Engineer: The binder covers a mostly helical surface of an alkylhydroperoxidase from Actinomycetes, where a helix near the start of the chain meets helices from much further along.

The target sequence is: MDAIRAVRHDHLQKAIAAGGVDPKLLALVHLRASQINSCSACVHASVAGGRKAGDTDERLHNVAAWREAPFYTDAERAALALAEAATRLQDGAEGVTDAIWEEANAHFTEEQIGAINLEIALTNFFNRINRTIKEPAGRTWG

The starting design, a 65-residue minibinder, is: SRSRMRVQYQIVRLLQKGFGIEKDFADESDRMYEMLYEQPDLDDAVVQRALNEYESRVMARIAAL

Predicted complex (target, then binder):
């Protein structure tokens, strides 16, 4: 791995962490975006990151079904809705609707929403890189 | 509402913290805070233009690291 890329990644992680969002929630956001983008390496790393943050397998396994599964708070649901809408960008589609934006603002400060948005952006960045080069799951993080 | 501009501002502040350059932009950051949070009668187009310029300067500094 390029040392310059590694340093830039650490700075972006520090920026996200400065926003004061629960690391368990950030891992769920990372996991959900990675599932949508079908990045196997990213999904594997997300689960490892969620466990390291202290989350349970029950919550990690069920995040794709967050709308029906009873394991998430309303705040977590708002962040997951934001993550899905910001990930599923399509030409001509609305993306993040006003309803999704308003629900996020009901649960998080603007600084926290900034950090969640950075997490989504960073996750999508790596999802696209790893999908394009077909980075295999599990080899790096075992 | 100004919530989207304020989130944009907060993202730029988080990036400054993560890259350790917050002190380099302290005066500009205070001025943007005043415009976004303390001067609600400013035209949103004026505030958005100032915010975009502020973001551009921070991003240029990050790119030079």
């Amino acid at each position: 791995m390029d040392a310059i890329r590694a340093v830039r990644h650490d700075h972006l992680q520090k920026a996200i962490a400065a926003g004061g969002v629960d690391p368990k929630l950030l891992a769920l956001v990372h996991l959900r975006a990675s599932q949508i983008n079908s990045c196997s390496a990213c999904v594997h790393a997300s689960v490892a990151g969620g466990r390291k943050a202290g989350d349970t397998d029950e919550r990690l396994h069920n995040v794709a079904a967050w709308r029906e599964a009873p394991f998430y708070t309303d705040a977590e649901r708002a962040a997951l809705a934001l993550a899905e809408a910001a990930t599923r960008l399509q030409d001509g589609a609305e993306g993040v609707t006003d309803a999704i934006w308003e629900e996020a603002n009901a649960h998080f400060t603007e600084e926290q929403i900034g950090a969640i948005n950075l997490e989504i952006a960073l996750t999508n960045f790596f999802n696209r890189i790893n999908r394009t080069i077909k980075e295999p799951a599990g080899r790096t993080w075992g | 509402s100004r919530s989207r501009m304020r989130v944009q501002y907060q993202i730029v502040r988080l990036l400054q913290k993560g890259f350790g350059i917050e002190k380099d932009f302290a005066d500009e950051s205070d001025r943007m805070y005043e415009m976004l949070y303390e001067q609600p009668d400013l035209d949103d187009a004026v505030v958005q233009r100032a915010l975009n310029e502020y973001e551009s300067r921070v991003m240029a500094r990050i790119a030079a690291l």

Analyst: The binder has three helices and makes most of its contacts through the first. The structures and the effect of each substitution are computed predictions, not measurements. Each design is built on and compared with the best so far, called the reference.

Engineer: What happens with serine 29 to aspartate? The binder's Ser29, in its second helix, has no steady contact with the target.

Analyst: The prediction is essentially unchanged, and the starting design remains the reference. Asp29 makes no steady contact either, so its charge probably has little to act on.

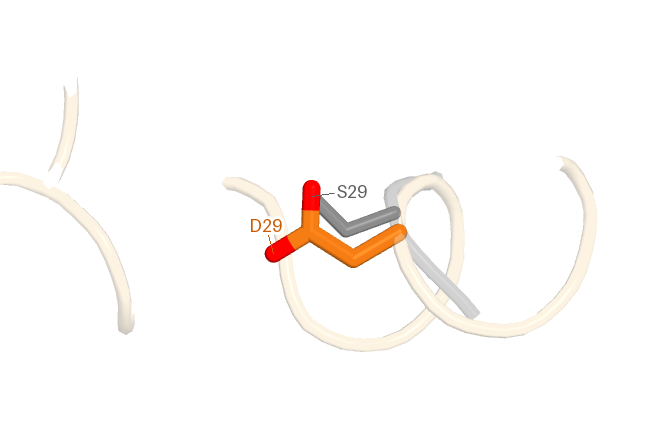
Serine 29 to aspartate, with no target residue near enough to draw; close-ups show the old side chain in gray, the new in orange and target residues in blue. In every panel, a dashed line is a polar contact in that particular model; the text counts only contacts that most of the models share.

Engineer: And serine 3 to valine with leucine 14 to lysine, both in the first helix? Ser3 hydrogen-bonds to the target's Trp101, while Leu14 nestles among its Ala15, Ala18, Gly19, Glu111, Gly114, Ala115 and Leu118.

Analyst: The pair is predicted to destabilize the complex severely, leaving no reliable placement for the binder. Valine lacks serine's hydroxyl, and lysine brings charge into a largely nonpolar hollow. Either could contribute.

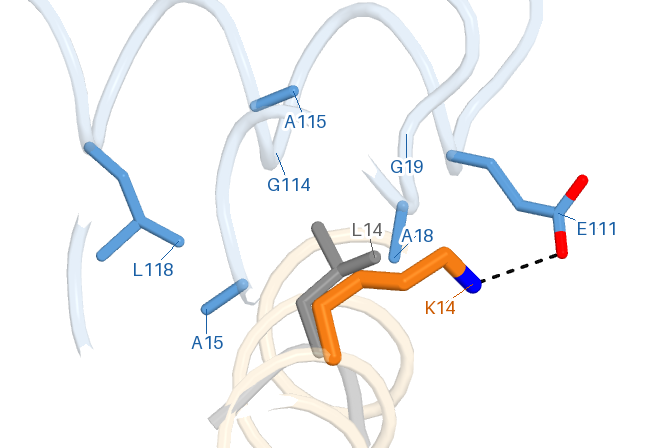
Leucine 14 to lysine, among target residues including Ala15, Ala18, Gly114 and Leu118.

Engineer: What about valine 7 to leucine with isoleucine 11 to threonine? Further rungs of that helix, Val7 rests against the target's Trp101, Glu110 and Ile113, and Ile11 against its Gly114, Asn117 and Leu118.

Analyst: This design comes out behind. Leu7 loses Glu110, and Thr11 keeps only Leu118. The binder's Ser3 gains packing with Trp101, but its Leu14 loses Gly19 and its Tyr37 loses a hydrogen bond to Glu110. Smaller, polar threonine may cover the surface less well, though leucine could also disturb the fit.

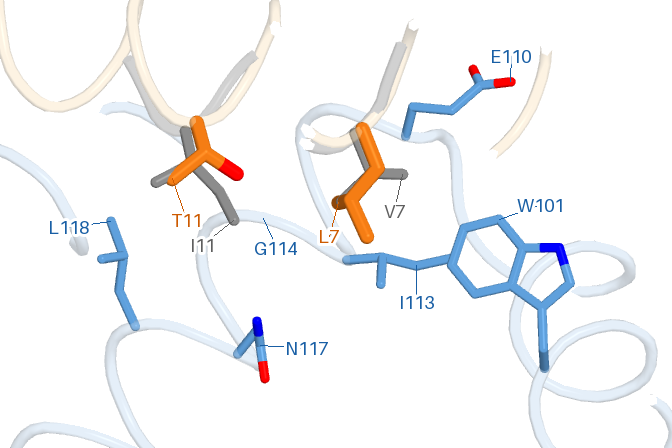
Valine 7 to leucine and isoleucine 11 to threonine, with the target's Trp101, Ile113, Gly114 and Leu118.

Engineer: How does arginine 4 to glutamine fare? Arg4, early in the first helix, forms a salt bridge with the target's Asp98 and leans on its Trp101.

Analyst: It is predicted to destabilize the complex. Gln4 still meets Trp101, but a neutral amide cannot form the salt bridge, which likely explains the loss.

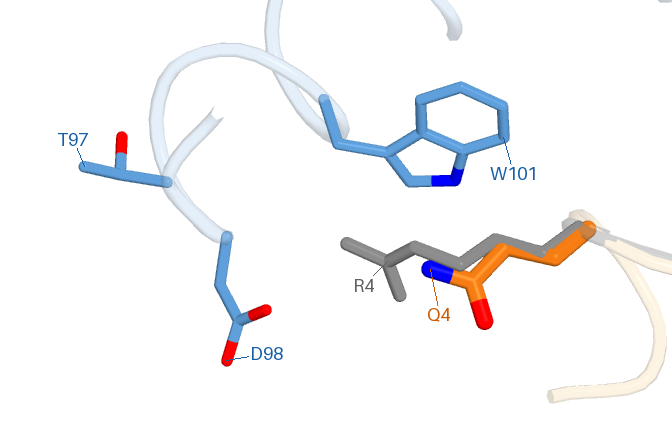
Arginine 4 to glutamine, near the target's Thr97, Asp98 and Trp101.

Engineer: Take leucine 14 to asparagine, in the hollow around the target's Ala15, Gly114 and Leu118.

Analyst: That falls far behind in the prediction, and the binder's position becomes uncertain. Alanines and glycines leave room for a nonpolar side chain to settle close to the target's helices. Asparagine probably fills that room poorly and gives up favorable contact with water.

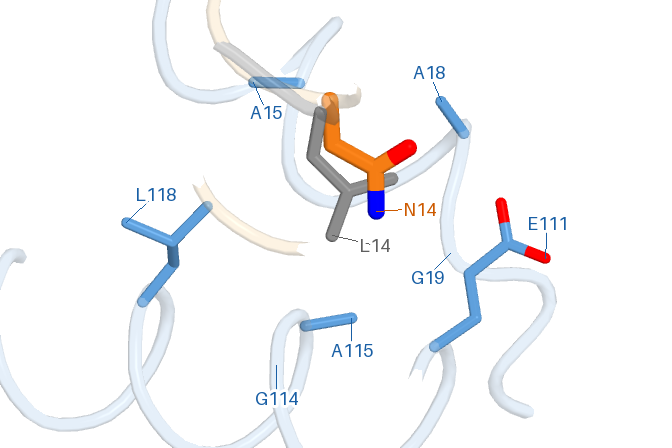
Leucine 14 to asparagine, with the target's Ala15, Gly19, Ala115 and Leu118.

Engineer: What of arginine 6 to glutamine with phenylalanine 19 to leucine? In the binder's first helix, Arg6 lies against the target's Glu110, and Phe19 against its Arg8, His11 and Leu12.

Analyst: The prediction puts this design behind. Gln6 still touches Glu110, but Leu19 reaches only His11, and the binder's Tyr37 loses its hydrogen bond to Glu110. Losing the broad aromatic ring is a plausible cause, although the two effects cannot be separated.

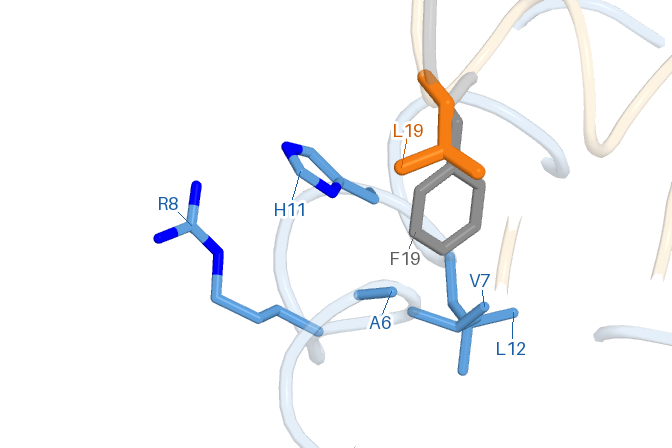
Phenylalanine 19 to leucine, near the target's Arg8, His11 and Leu12.

Engineer: Suppose we combine arginine 4 to isoleucine with arginine 6 to lysine. The first arginine engages the target's Asp98 and Trp101, the second its Glu110.

Analyst: Strong destabilization is predicted, with no dependable binding arrangement. Lysine keeps its charge, whereas isoleucine cannot pair with Asp98. That fits the glutamine result at position 4, but the larger loss here may involve both substitutions.

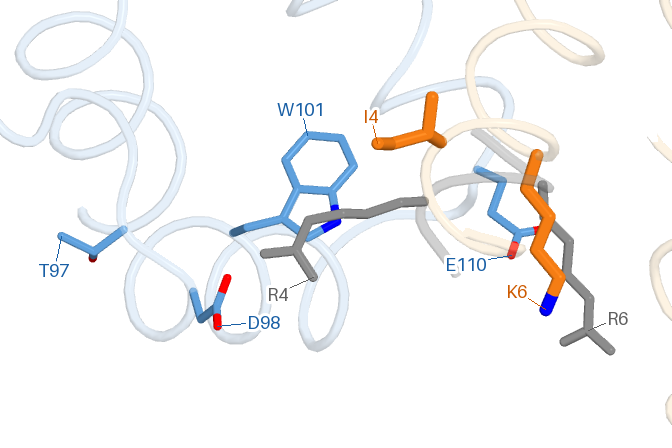
Arginine 4 to isoleucine and arginine 6 to lysine, with the target's Asp98, Trp101 and Glu110.

Engineer: And alanine 45 to aspartate? Ala45 sits in the binder's third helix, without a consistent target contact.

Analyst: It comes out about level with the reference and is not kept. Asp45 also stays clear of the target, which presumably explains why the charge is tolerated.

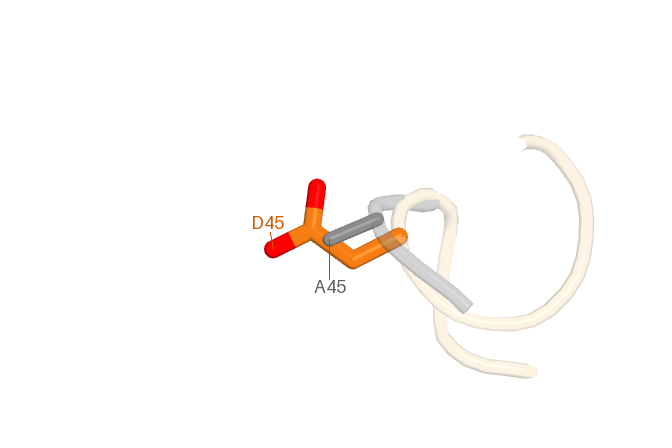
Alanine 45 to aspartate, with no target residue close enough to show.

Engineer: How about glutamine 10 to arginine with phenylalanine 19 to leucine? Gln10, midway along the first helix, touches the target's Glu110 and Glu111; Phe19 covers its Arg8, His11 and Leu12.

Analyst: Together they are predicted to destabilize the complex. Arg10 touches both glutamates without forming a salt bridge, and Leu19 again keeps only His11. Both designs with Leu19 lose ground, which casts suspicion on it, though neither isolates it.

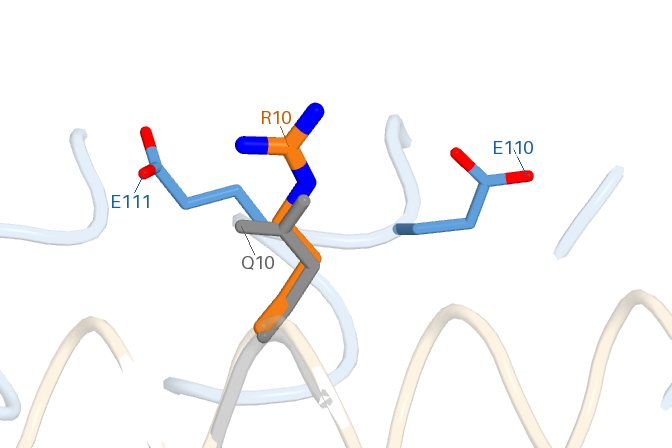
Glutamine 10 to arginine, beside the target's Glu110 and Glu111.

Engineer: What follows from arginine 6 to asparagine with glutamine 10 to lysine? Both old residues touch the target's Glu110, and Gln10 also touches its Glu111.

Analyst: This design comes out ahead in the prediction and becomes the reference, carrying both substitutions forward. Asn6 stays against Glu110 and adds a hydrogen bond to it, while Lys10 touches both glutamates. The short amide may be well placed to donate to the carboxylate, and lysine's charge could suit this acidic patch, so the credit is unresolved.

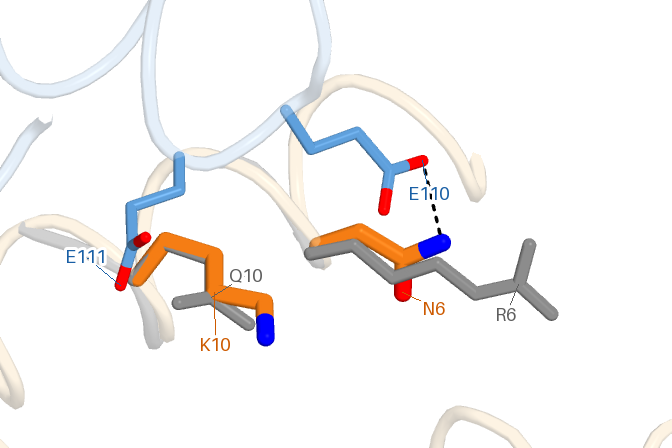
Arginine 6 to asparagine and glutamine 10 to lysine, facing the target's Glu110 and Glu111.

Engineer: Now consider leucine 14 to glutamine with alanine 63 to valine. Leu14 fills the target's hollow, while Ala63, in the binder's third helix, only grazes the target's Arg8.

Analyst: The design trails by a wide margin in the prediction. Gln14 touches Ala18 and hydrogen-bonds to the target backbone at Glu111 and Ala115, and Val63 makes a backbone hydrogen bond to Arg8. The binder's Lys10 takes over the Glu111 salt bridge from its Lys17, and its Tyr37 gains packing with Glu110. These new contacts apparently cannot replace leucine's nonpolar fit, though valine's share is unknown.

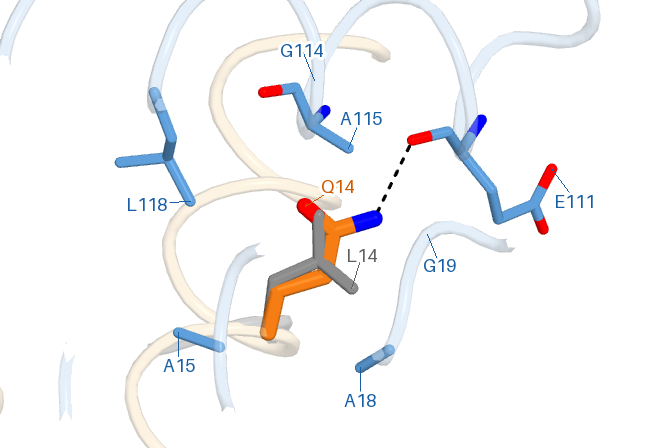
Leucine 14 to glutamine, with the target's Ala18, Glu111, Ala115 and Leu118.

Engineer: What does leucine 14 to asparagine do in this reference, where Leu14 has the same neighbors?

Analyst: Again it is predicted to destabilize the complex greatly, and the binder finds no convincing position. Asn6 and Lys10 evidently do not make up for a polar residue in the hollow.

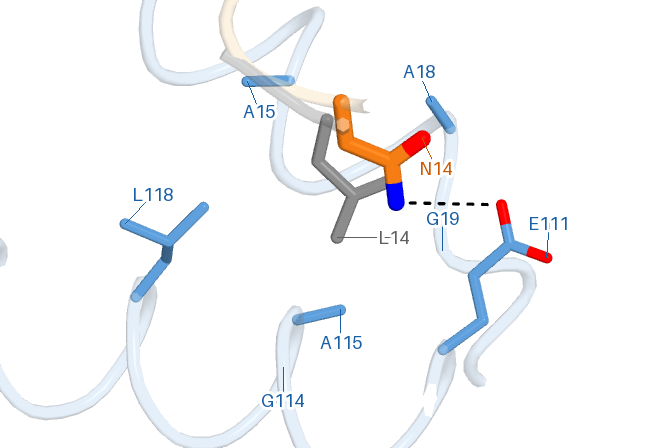
Leucine 14 to asparagine, surrounded by the target's Ala15, Ala18, Gly114 and Ala115.

Engineer: And phenylalanine 19 to histidine? In this reference, Phe19 lies against the target's His11 and Leu12.

Analyst: It comes out far behind. His19 keeps His11 but loses Leu12, as Leu19 does. This suggests that the site favors a large nonpolar ring, with histidine too polar and leucine lacking the reach.

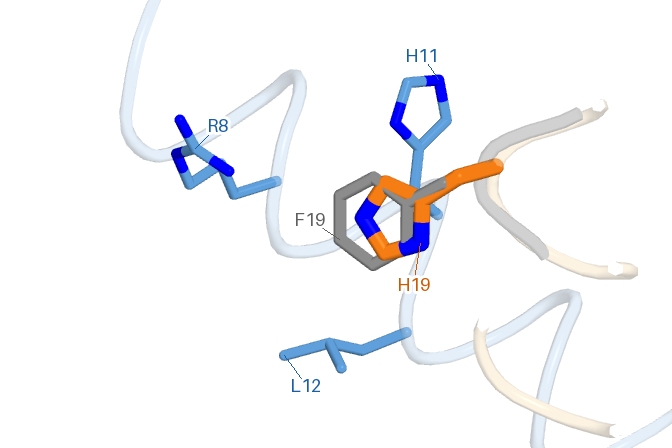
Phenylalanine 19 to histidine, next to the target's Arg8, His11 and Leu12.

Engineer: What about lysine 10 to glutamine, restoring the starting residue? Lys10 rests against the target's Glu110 and Glu111.

Analyst: The prediction hardly moves, so the reference keeps lysine. Gln10 touches the same glutamates. Since this design differs from the start only by Asn6, that asparagine probably accounts for the earlier gain.

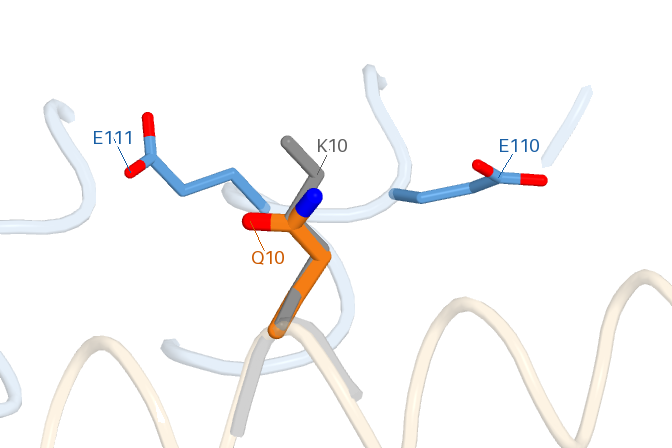
Lysine 10 to glutamine, alongside the target's Glu110 and Glu111.

Engineer: How do isoleucine 62 to proline and leucine 65 to valine fare? Ile62, in the third helix, makes a backbone hydrogen bond to the target's Arg8, which Leu65, the binder's last residue, just brushes.

Analyst: They are predicted to destabilize the complex sharply, and no trustworthy arrangement emerges. Proline lacks a backbone amide hydrogen and may distort the helix end that meets Arg8. A contribution from valine cannot be excluded.

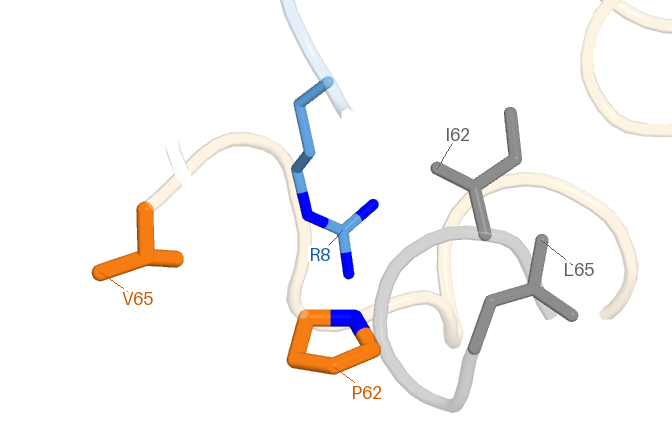
Isoleucine 62 to proline and leucine 65 to valine, overlaid on the reference pose near the target's Arg8.

Engineer: Take valine 7 to isoleucine with isoleucine 11 to glutamate. Val7 meets the target's Trp101, Glu110 and Ile113, and Ile11 its Gly114, Asn117 and Leu118.

Analyst: This one comes out behind in the prediction. Ile7 keeps valine's partners. Glu11 touches Gly114 and hydrogen-bonds to Asn117 but loses Leu118, and the binder's Ser3 loses its bond to Trp101. As with threonine, polarity at position 11 is the likely cost, though position 7 changes in both designs.

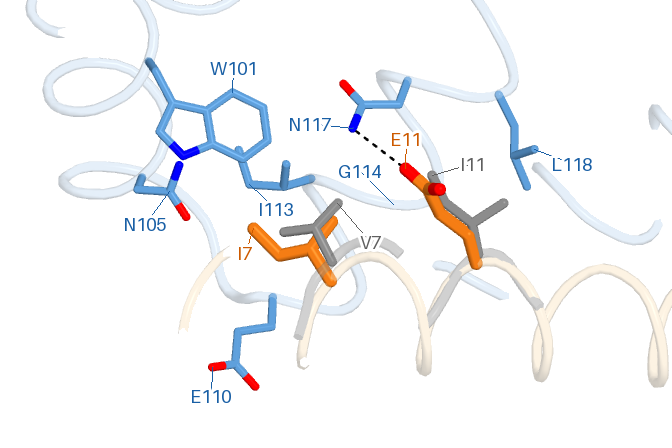
Valine 7 to isoleucine and isoleucine 11 to glutamate, with the target's Trp101, Ile113, Asn117 and Leu118.

Engineer: What happens with leucine 14 to phenylalanine and leucine 15 to glutamate? Leu14 occupies the hollow, and the binder's neighboring Leu15 touches the target's Leu118.

Analyst: The design lands far behind, with the binder's placement unresolved in the prediction. Phenylalanine may be too bulky for the hollow, and glutamate puts charge beside a nonpolar residue. Either or both could be responsible.

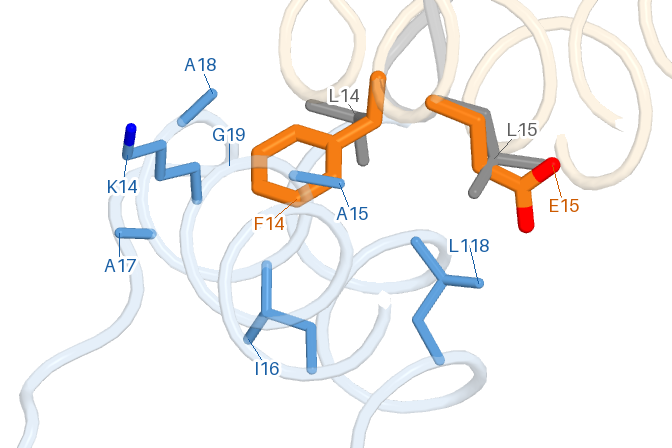
Leucine 14 to phenylalanine and leucine 15 to glutamate, overlaid on the reference pose with the target's Ala15, Ala18 and Leu118.

Engineer: And lysine 10 to histidine, where Lys10 touches the target's Glu110 and Glu111?

Analyst: It is predicted to stabilize the complex, and this design becomes the reference. His10 touches the same glutamates, so the contacts do not explain the gain. Its compact polar ring may simply fit there more closely.

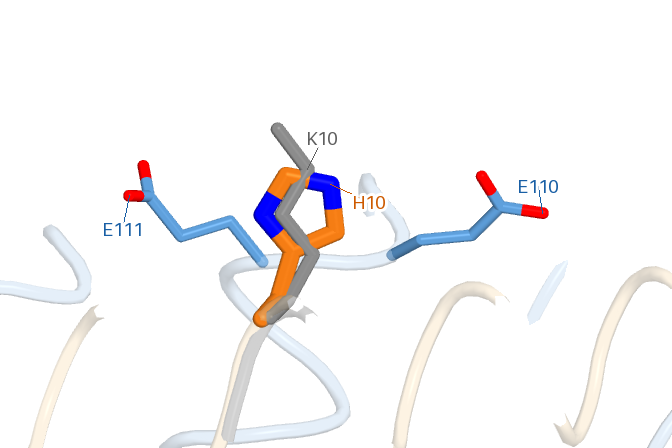
Lysine 10 to histidine, with the target's Glu110 and Glu111.

Engineer: What about arginine 4 to glutamate with leucine 14 to lysine? Arg4 still engages the target's Asp98 and Trp101, and Leu14 still sits in the hollow.

Analyst: A large destabilization is predicted, without a credible placement for the binder. Glutamate would likely repel Asp98, and lysine would bury a charge. Both fit earlier results, though their shares are unknown.

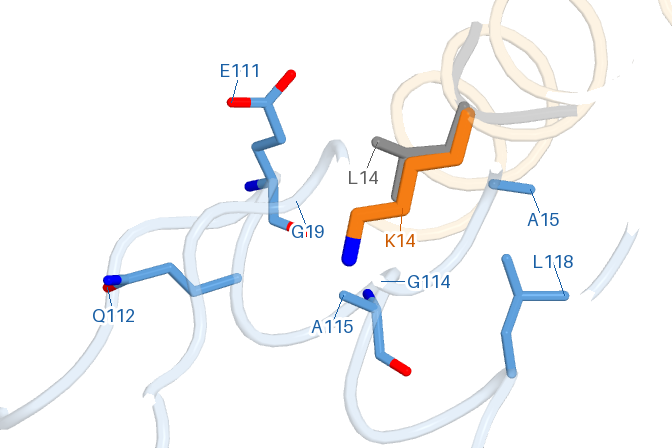
Leucine 14 to lysine, overlaid on the reference pose with the target's Ala15, Gly114, Ala115 and Leu118.

Engineer: Which design is best overall?

Analyst: The one carrying arginine 6 to asparagine and glutamine 10 to histidine. It comes out far ahead of the start, with a confidently predicted interface.

Its sequence is: SRSRMNVQYHIVRLLQKGFGIEKDFADESDRMYEMLYEQPDLDDAVVQRALNEYESRVMARIAAL

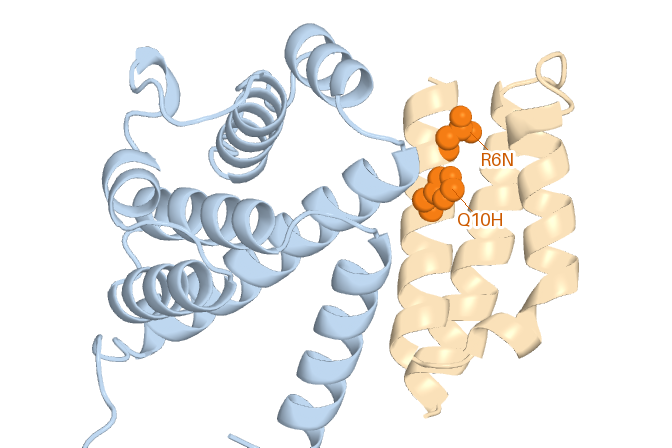
The whole final complex, with the target pale blue, the binder pale orange and the side chains that differ from the start as orange spheres.

Engineer: So what does this target want from a binder?

Analyst: The predictions favor a helix with a nonpolar face. Its anchors are Leu14, in the target's alanine- and glycine-lined hollow, and Phe19, against the target's His11 and Leu12. The binder's Val7, Ile11 and Leu15 extend that face from the target's Trp101 to its Leu118, though they change only in paired substitutions.

Around that face, the predictions favor Arg4 for the salt bridge to the target's Asp98, Asn6 for a hydrogen bond to its Glu110, and His10 against its Glu110 and Glu111. The best design also keeps Ser3, Lys17, Tyr37 and the backbone of Ile62 paired with the target's Trp101, Glu111, Glu110 and Arg8, respectively. Binder positions 29 and 45 tolerate aspartate.

The predictions argue most clearly against polar residues at position 14, histidine at 19 and losing the arginine at 4. With less certainty, they also disfavor polar residues at 11 and 15, extra bulk at 14, leucine at 19 and proline at 62.